The target is an archease domain-containing protein from Streptosporangiales, possibly a single domain of it. Its site combines an acidic helix face with a neighbouring strand and nearby hydrophobic side chains.

Target sequence: MVSSGYRAIPRAAGLVVEAWGDSREECLAEAVRAVVDSFAEIGDAVPDGSVEFALAVRDDDALLLTVLDEVIDQIQVEERVPVDVSIDEGTGIAMGEFEIRLATVPLEAVREVGALPEAVQPAGSWFRRESGVWRAHALIEV

The binder is a nanobody, numbered sequentially along its chain, and starts as: EVQLVESGGGLVQAGGSLRLSCVASGIINDSSFLAWYRQPPGNERDWVATIHGKLILYADSVKGRFTVSRDNAKNTLYLQMNSLEPEDTATYYCWDARRKIWGQGTLVTVSS

Predicted structure:
């Protein structure tokens, strides 16, 4: 078992997010934390909302990109900050293959300490399992 | 309850073009999380393209040939398919990821 983690690397025009974990869910959660921590201190804010969506995809790169794009949409359009991610892999044929749930707090409830993320760039972003460890790499415009 | 209805499928010669439509009975806007999938005969449903805000993604197998677009005024998602190949034969479905609903599908058959 490897410890999950993330790092965010500032660049002239944005942010490089790297994340890792023992599962798809853990790694995605770390990638979301990397984006959020780049601009916000959550403090004691407690989630009071959620958003759910489902993806029937087999492309992990697309999974990463679509999850991060929804995170950014929550921040930019809904003025809410995702603070937790859960993934349920569906077992029913009426459900998508992944059910994603983001727990959110109001943007006004956090301390903004950096630039708000504006977009995820598809080029150069990837998500895959290597040698038993899930790894994610994403380019974020700020 | 929102429904999605695909149309525009049919029989086309290889190299041809089709435009698929997916009409929603509810609101489609810039925050809508929409996608196209396809299911080839005897195979699993496979992702084709996604549109969500500024994010537009395509499966490698369709890049450069297919274009997804959205007309919010008509609550309609489109898939423009050019340079069609026999391997593109499938039932095409639209998907609303937030509402978690599929359309009923429209069949595309590409003959050699």
């Amino acid at each position: 078992m490897v410890s999950s983690g993330y790092r965010a690397i500032p660049r002239a025009a944005g942010l490089v997010v790297e994340a890792w974990g023992d599962s798809r869910e853990e790694c995605l959660a770390e990638a979301v934390r990397a984006v959020v921590d780049s601009f916000a201190e959550i403090g004691d804010a407690v989630p009071d909302g959620s958003v759910e969506f489902a993806l029937a995809v087999r492309d992990d790169d697309a999974l990463l990109l679509t999850v991060l794009d929804e995170v950014i949409d929550q921040i930019q359009v809904e003025e809410r900050v995702p603070v937790d991610v859960s993934i349920d892999e569906g077992t029913g044929i009426a459900m998508g293959e992944f059910e994603i749930r983001l727990a959110t707090v109001p943007l006004e409830a956090v301390r903004e300490v950096g630039a708000l993320p504006e977009a995820v760039q598809p080029a150069g972003s990837w998500f895959r399992r290597e040698s038993g460890v899930w790894r994610a790499h994403a380019l974020i415009e700020v | 309850e929102v429904q999605l209805v695909e149309s525009g499928g049919g029989l086309v010669q290889a190299g041809g073009s089709l435009r698929l439509s997916c009409v929603a009975s509810g609101i489609i806007n810039d925050s809508s999380f929409l996608a196209w999938y396809r299911q080839p005969p005897g195979n699993e449903r496979d992702w084709v393209a996604t549109i969500h805000g500024k994010l537009i993604l395509y499966a490698d197998s369709v890049k450069g040939r297919f274009t997804v677009s959205r007309d919010n005024a008509k609550n309609t998602l489109y898939l423009q398919m050019n340079s069609l190949e026999p391997e593109d034969t499938a039932t095409y479905y639209c998907w609303d990821a937030r509402r978690k609903i599929w359309g009923q599908g429209t069949l595309v058959t590409v003959s050699s």

In the starting model, the binder's CDR2 lies against the target helix bearing Leu65, Thr66, Asp69, Glu70 and Asp73, while CDR3 meets the target strand around Phe53 and Ala54. All structures and effects on binding described here come from computation, and none has been measured. Each mutant is built on the best design so far, the incumbent, and compared with it.

H52N/R98Y ranks worse than the starting design. Binder Asn52 keeps the histidine's hydrogen bonds to target Asp69 and Glu70 but not its packing. Binder Tyr98 packs against target Val51, Phe53 and Glu70 and hydrogen-bonds to Glu70, giving up the arginine's salt bridges to Glu70 and Asp73. Binder Ser31 also loses its hydrogen bond to target Asp73. Neither mutation can be blamed separately.

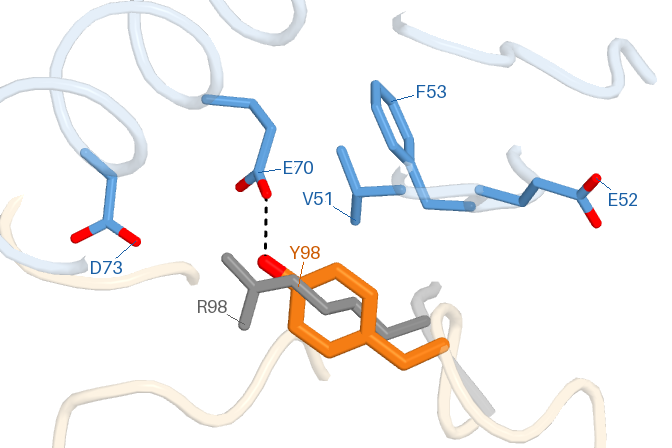
R98Y with target Val51, Phe53, Glu70 and Asp73, showing the old side chain in gray, the new in orange and the target's residues in blue. Throughout, dashed lines are the polar contacts of just the one model drawn; only those that persist from model to model count as bonds in the text.

With L55K, predicted affinity falls sharply. Binder Leu55 rests on target Leu65, Thr66 and Asp69, whereas the lysine mutant cannot be placed reliably. A charge may be unwelcome on this partly nonpolar patch, despite the acid nearby.

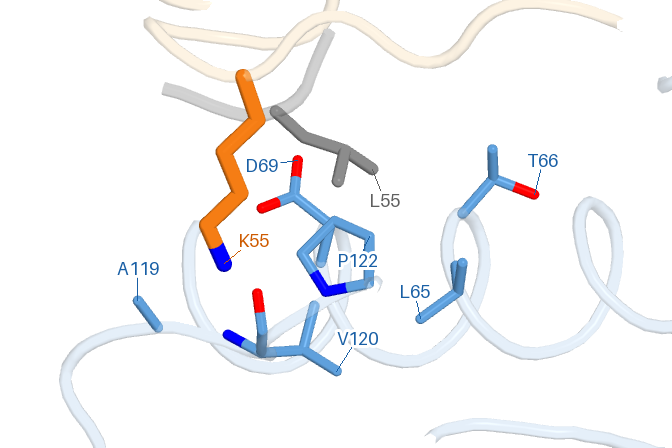
L55K overlaid on the earlier design's pose, with target Leu65, Thr66, Asp69 and Pro122.

L55V is expected to hurt badly. Valine still touches target Asp69 but no longer reaches Leu65 or Thr66, suggesting that this position needs length as well as hydrophobicity.

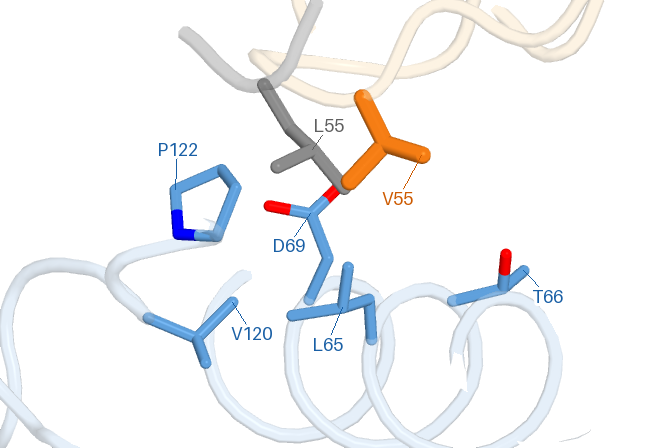
L55V beside target Leu65, Thr66 and Asp69.

F33Y is disfavored by the calculation. In CDR1, either ring packs against target Phe53, Leu55 and Thr66, but with tyrosine, binder His52 loses its hydrogen bond to target Glu70. The added hydroxyl may crowd this part of the interface.

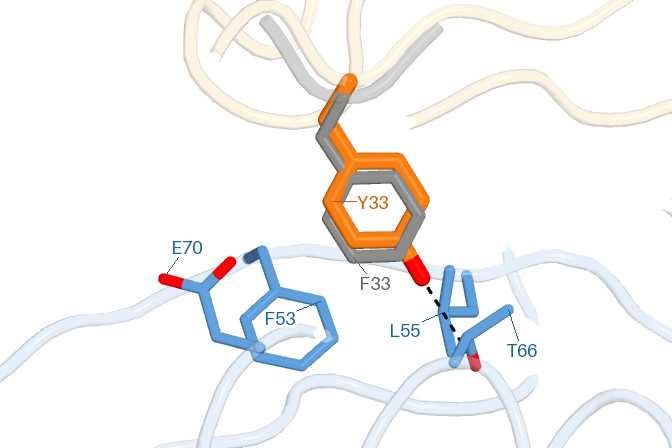
F33Y among target Phe53, Leu55, Thr66 and Glu70.

With G53R, predicted affinity rises, and this mutant becomes the incumbent. The CDR2 glycine has no lasting contact with the target. Arginine lies along target Asp69 and Asp73, forms a salt bridge with Asp69 and hydrogen-bonds to the backbone of Glu118. A long, positive side chain plausibly complements this acidic surface.

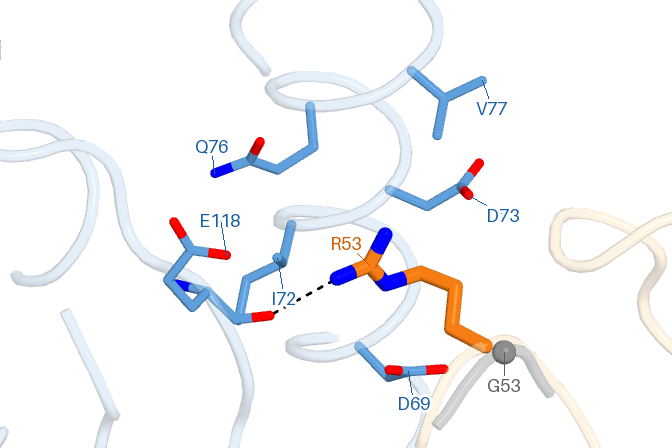
G53R with target Asp69, Ile72, Asp73 and Glu118.

L55P/K100Y is predicted to be severely damaging. It removes both the leucine that sits on the target helix and binder Lys100's salt bridges to target Glu52 and Glu99. No dependable model of the complex emerges. Proline could also distort CDR2, but the two mutations' effects cannot be separated.

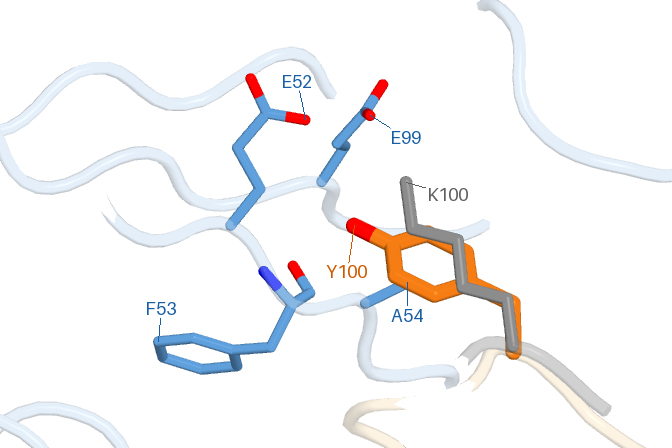
K100Y near target Glu52, Phe53, Ala54 and Glu99.

R98T ranks worse than the incumbent. The CDR3 arginine pairs with target Glu70 and Asp73, while the short, neutral threonine only grazes Glu52 and Phe53. Losing the charge pairing is the likely cost, which would also fit the earlier tyrosine mutant.

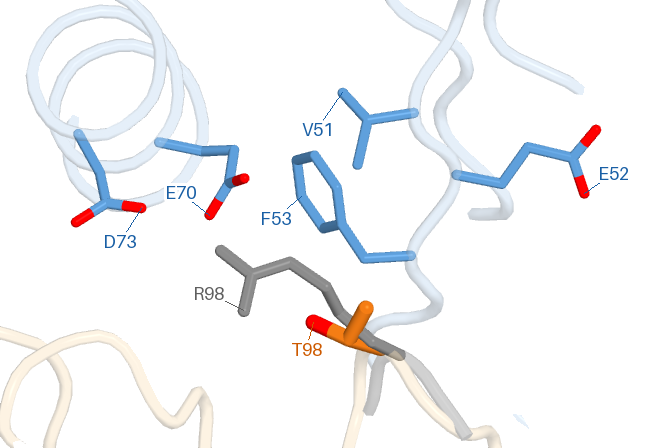
R98T with target Glu52, Phe53, Glu70 and Asp73.

The calculation strongly disfavors H52Y. In the incumbent, binder His52 hydrogen-bonds to target Asp69 and Glu70 and packs against them and Asp73. The mutant's placement is uncertain, so its contacts offer no explanation, though the larger ring may not fit where the compact imidazole does.

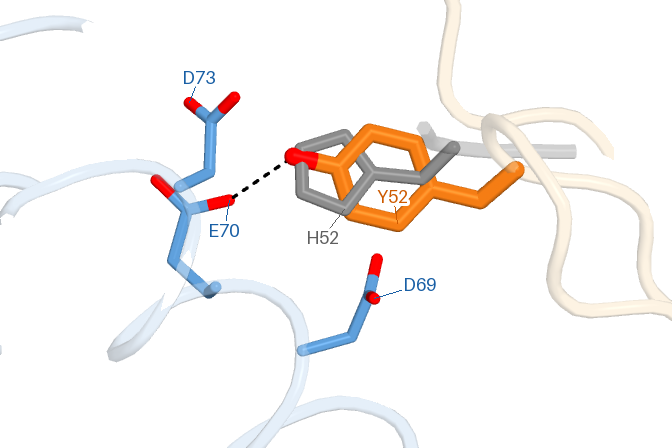
H52Y beside target Asp69, Glu70 and Asp73.

A97V is expected to hurt. Binder Ala97 makes a main-chain hydrogen bond with the backbone of target Ala54, which valine exchanges for packing on Phe53. A new salt bridge from binder Arg53 to target Asp73 does not make up the difference. The branched side chain perhaps holds the backbones apart.

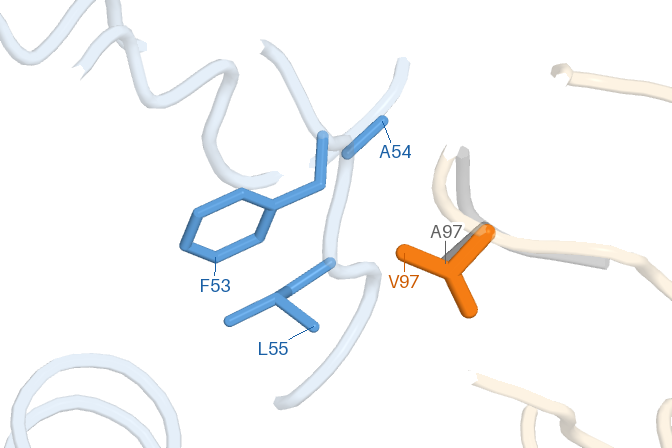
A97V along target Phe53, Ala54 and Leu55.

K54R/R98K is predicted to be advantageous, and both mutations join G53R in the incumbent. Binder Lys54 only brushes target Glu118 and Ala119, whereas Arg54 forms a salt bridge with Glu141. Binder Lys98 preserves the bridges to target Glu70 and Asp73, and binder Arg53 gains one to Asp73. The added charge pairs may explain the gain, but neither mutation is tested alone.

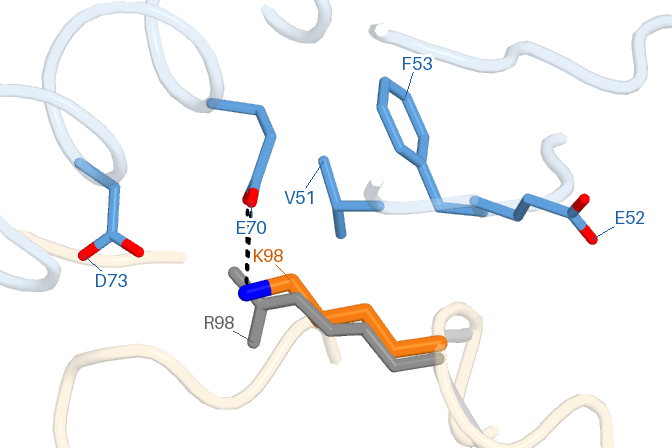
R98K with target Phe53, Glu70 and Asp73.

R53K lowers predicted affinity. Lysine retains packing and a salt bridge with target Asp73 but loses the arginine's contacts with Asp69, Ile72 and the Glu118 backbone. Positive charge alone seems insufficient here, probably because arginine's broad guanidinium group can engage several partners at once.

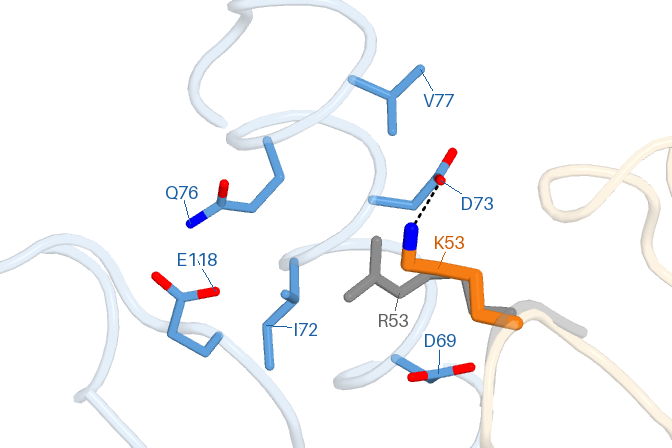
R53K near target Asp69, Ile72, Asp73 and Glu118.

L55S ranks far worse. The small, polar serine leaves target Leu65 and Thr66 and scarcely meets Asp69. Elsewhere, binder His52 stops packing on target Asp73, binder Arg53 loses its bridge to target Asp69, and binder Trp95 loses its hydrogen bond to the target Ala54 backbone. The leucine may therefore help seat the wider interface.

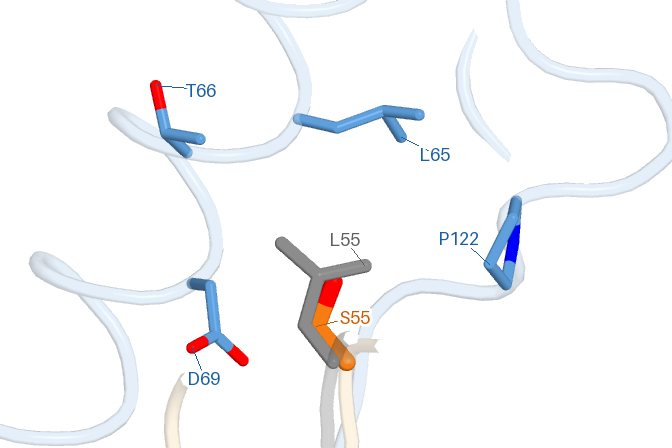
L55S with target Leu65, Thr66, Asp69 and Pro122.

L55I is predicted to be damaging. Isoleucine packs against target Asp69 and Pro122 but misses Leu65 and Thr66, and binder His52 again loses its packing on target Asp73. Since the two isomers match in size, the position of the branch appears to matter.

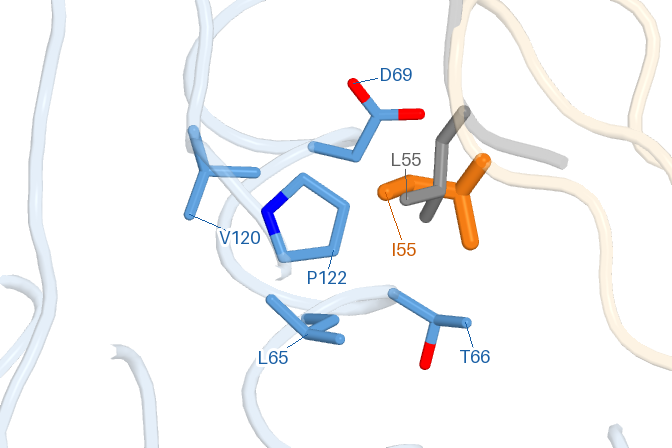
L55I among target Leu65, Thr66, Asp69 and Pro122.

L55K, now made on the incumbent carrying G53R/K54R/R98K, is again strongly disfavored by the calculation. In place of leucine's packing on target Leu65, Thr66 and Asp69, there is no trustworthy bound arrangement. The neighbouring arginines evidently do not compensate.

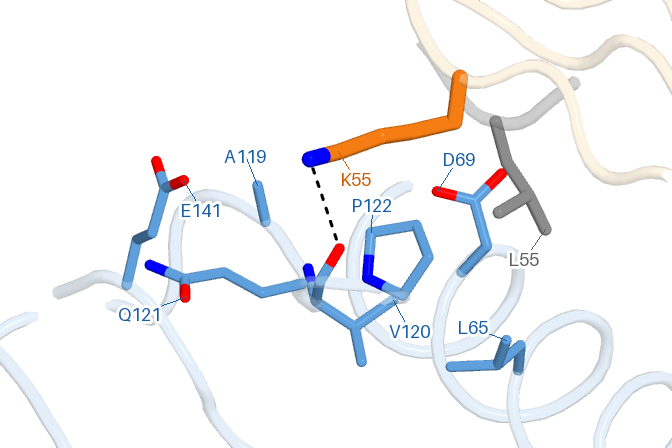
L55K near target Leu65, Asp69, Pro122 and Glu141.

F33L is expected to help and is carried into the incumbent. Leucine touches the same target residues as phenylalanine: Phe53, Leu55 and Thr66. Binder Trp47 gains packing on target Ala62, while binder Leu55 loses it on target Thr66. The smaller side chain may let the nanobody settle differently, but the contacts do not clearly explain the gain.

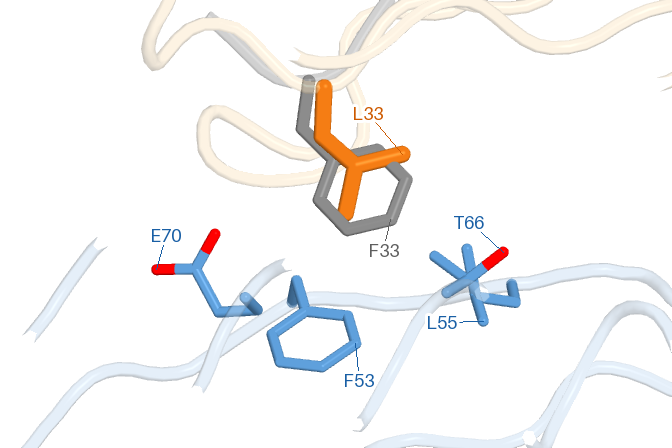
F33L with target Phe53, Leu55, Thr66 and Glu70.

The best design overall carries F33L/G53R/K54R/R98K. It ranks far better than the start, and its interface is predicted with confidence.

Final sequence: EVQLVESGGGLVQAGGSLRLSCVASGIINDSSLLAWYRQPPGNERDWVATIHRRLILYADSVKGRFTVSRDNAKNTLYLQMNSLEPEDTATYYCWDAKRKIWGQGTLVTVSS

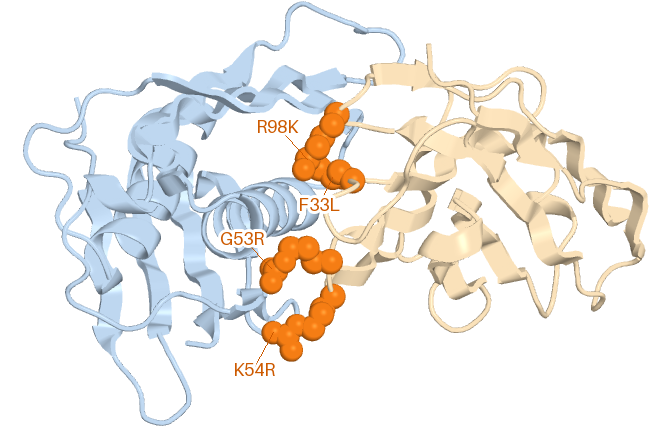
The whole final complex, with the target in pale blue, the binder in pale orange and the side chains that differ from the start as orange spheres.

Against this target, the predictions favor positive side chains facing the acids, arranged around closely fitted hydrophobic contacts. In the binder's CDR2, that means histidine at 52 for target Asp69 and Glu70, arginine rather than lysine at 53 for Asp69, Asp73 and the Glu118 backbone, and leucine at 55 against Leu65 and Asp69. Binder Arg54, reaching target Glu141, is favored together with Lys98, and either lysine or arginine at 98 pairs with target Glu70 and Asp73. At binder position 33, leucine is preferred to an aromatic ring, and at 97 alanine preserves the backbone link to the target strand.

The modelled interface also rests on residues never varied alone: binder Lys100 by target Glu52 and Glu99, binder Tyr37 and Trp95 along the target strand, binder Trp47 and Leu57 on target Ala62, and binder Glu44 and Asp46 by target Arg58. The predictions argue against tyrosine at binder position 33 or 52, valine at 97, loss of the positive charge at 98, and a shorter, differently branched, polar or charged replacement for binder Leu55.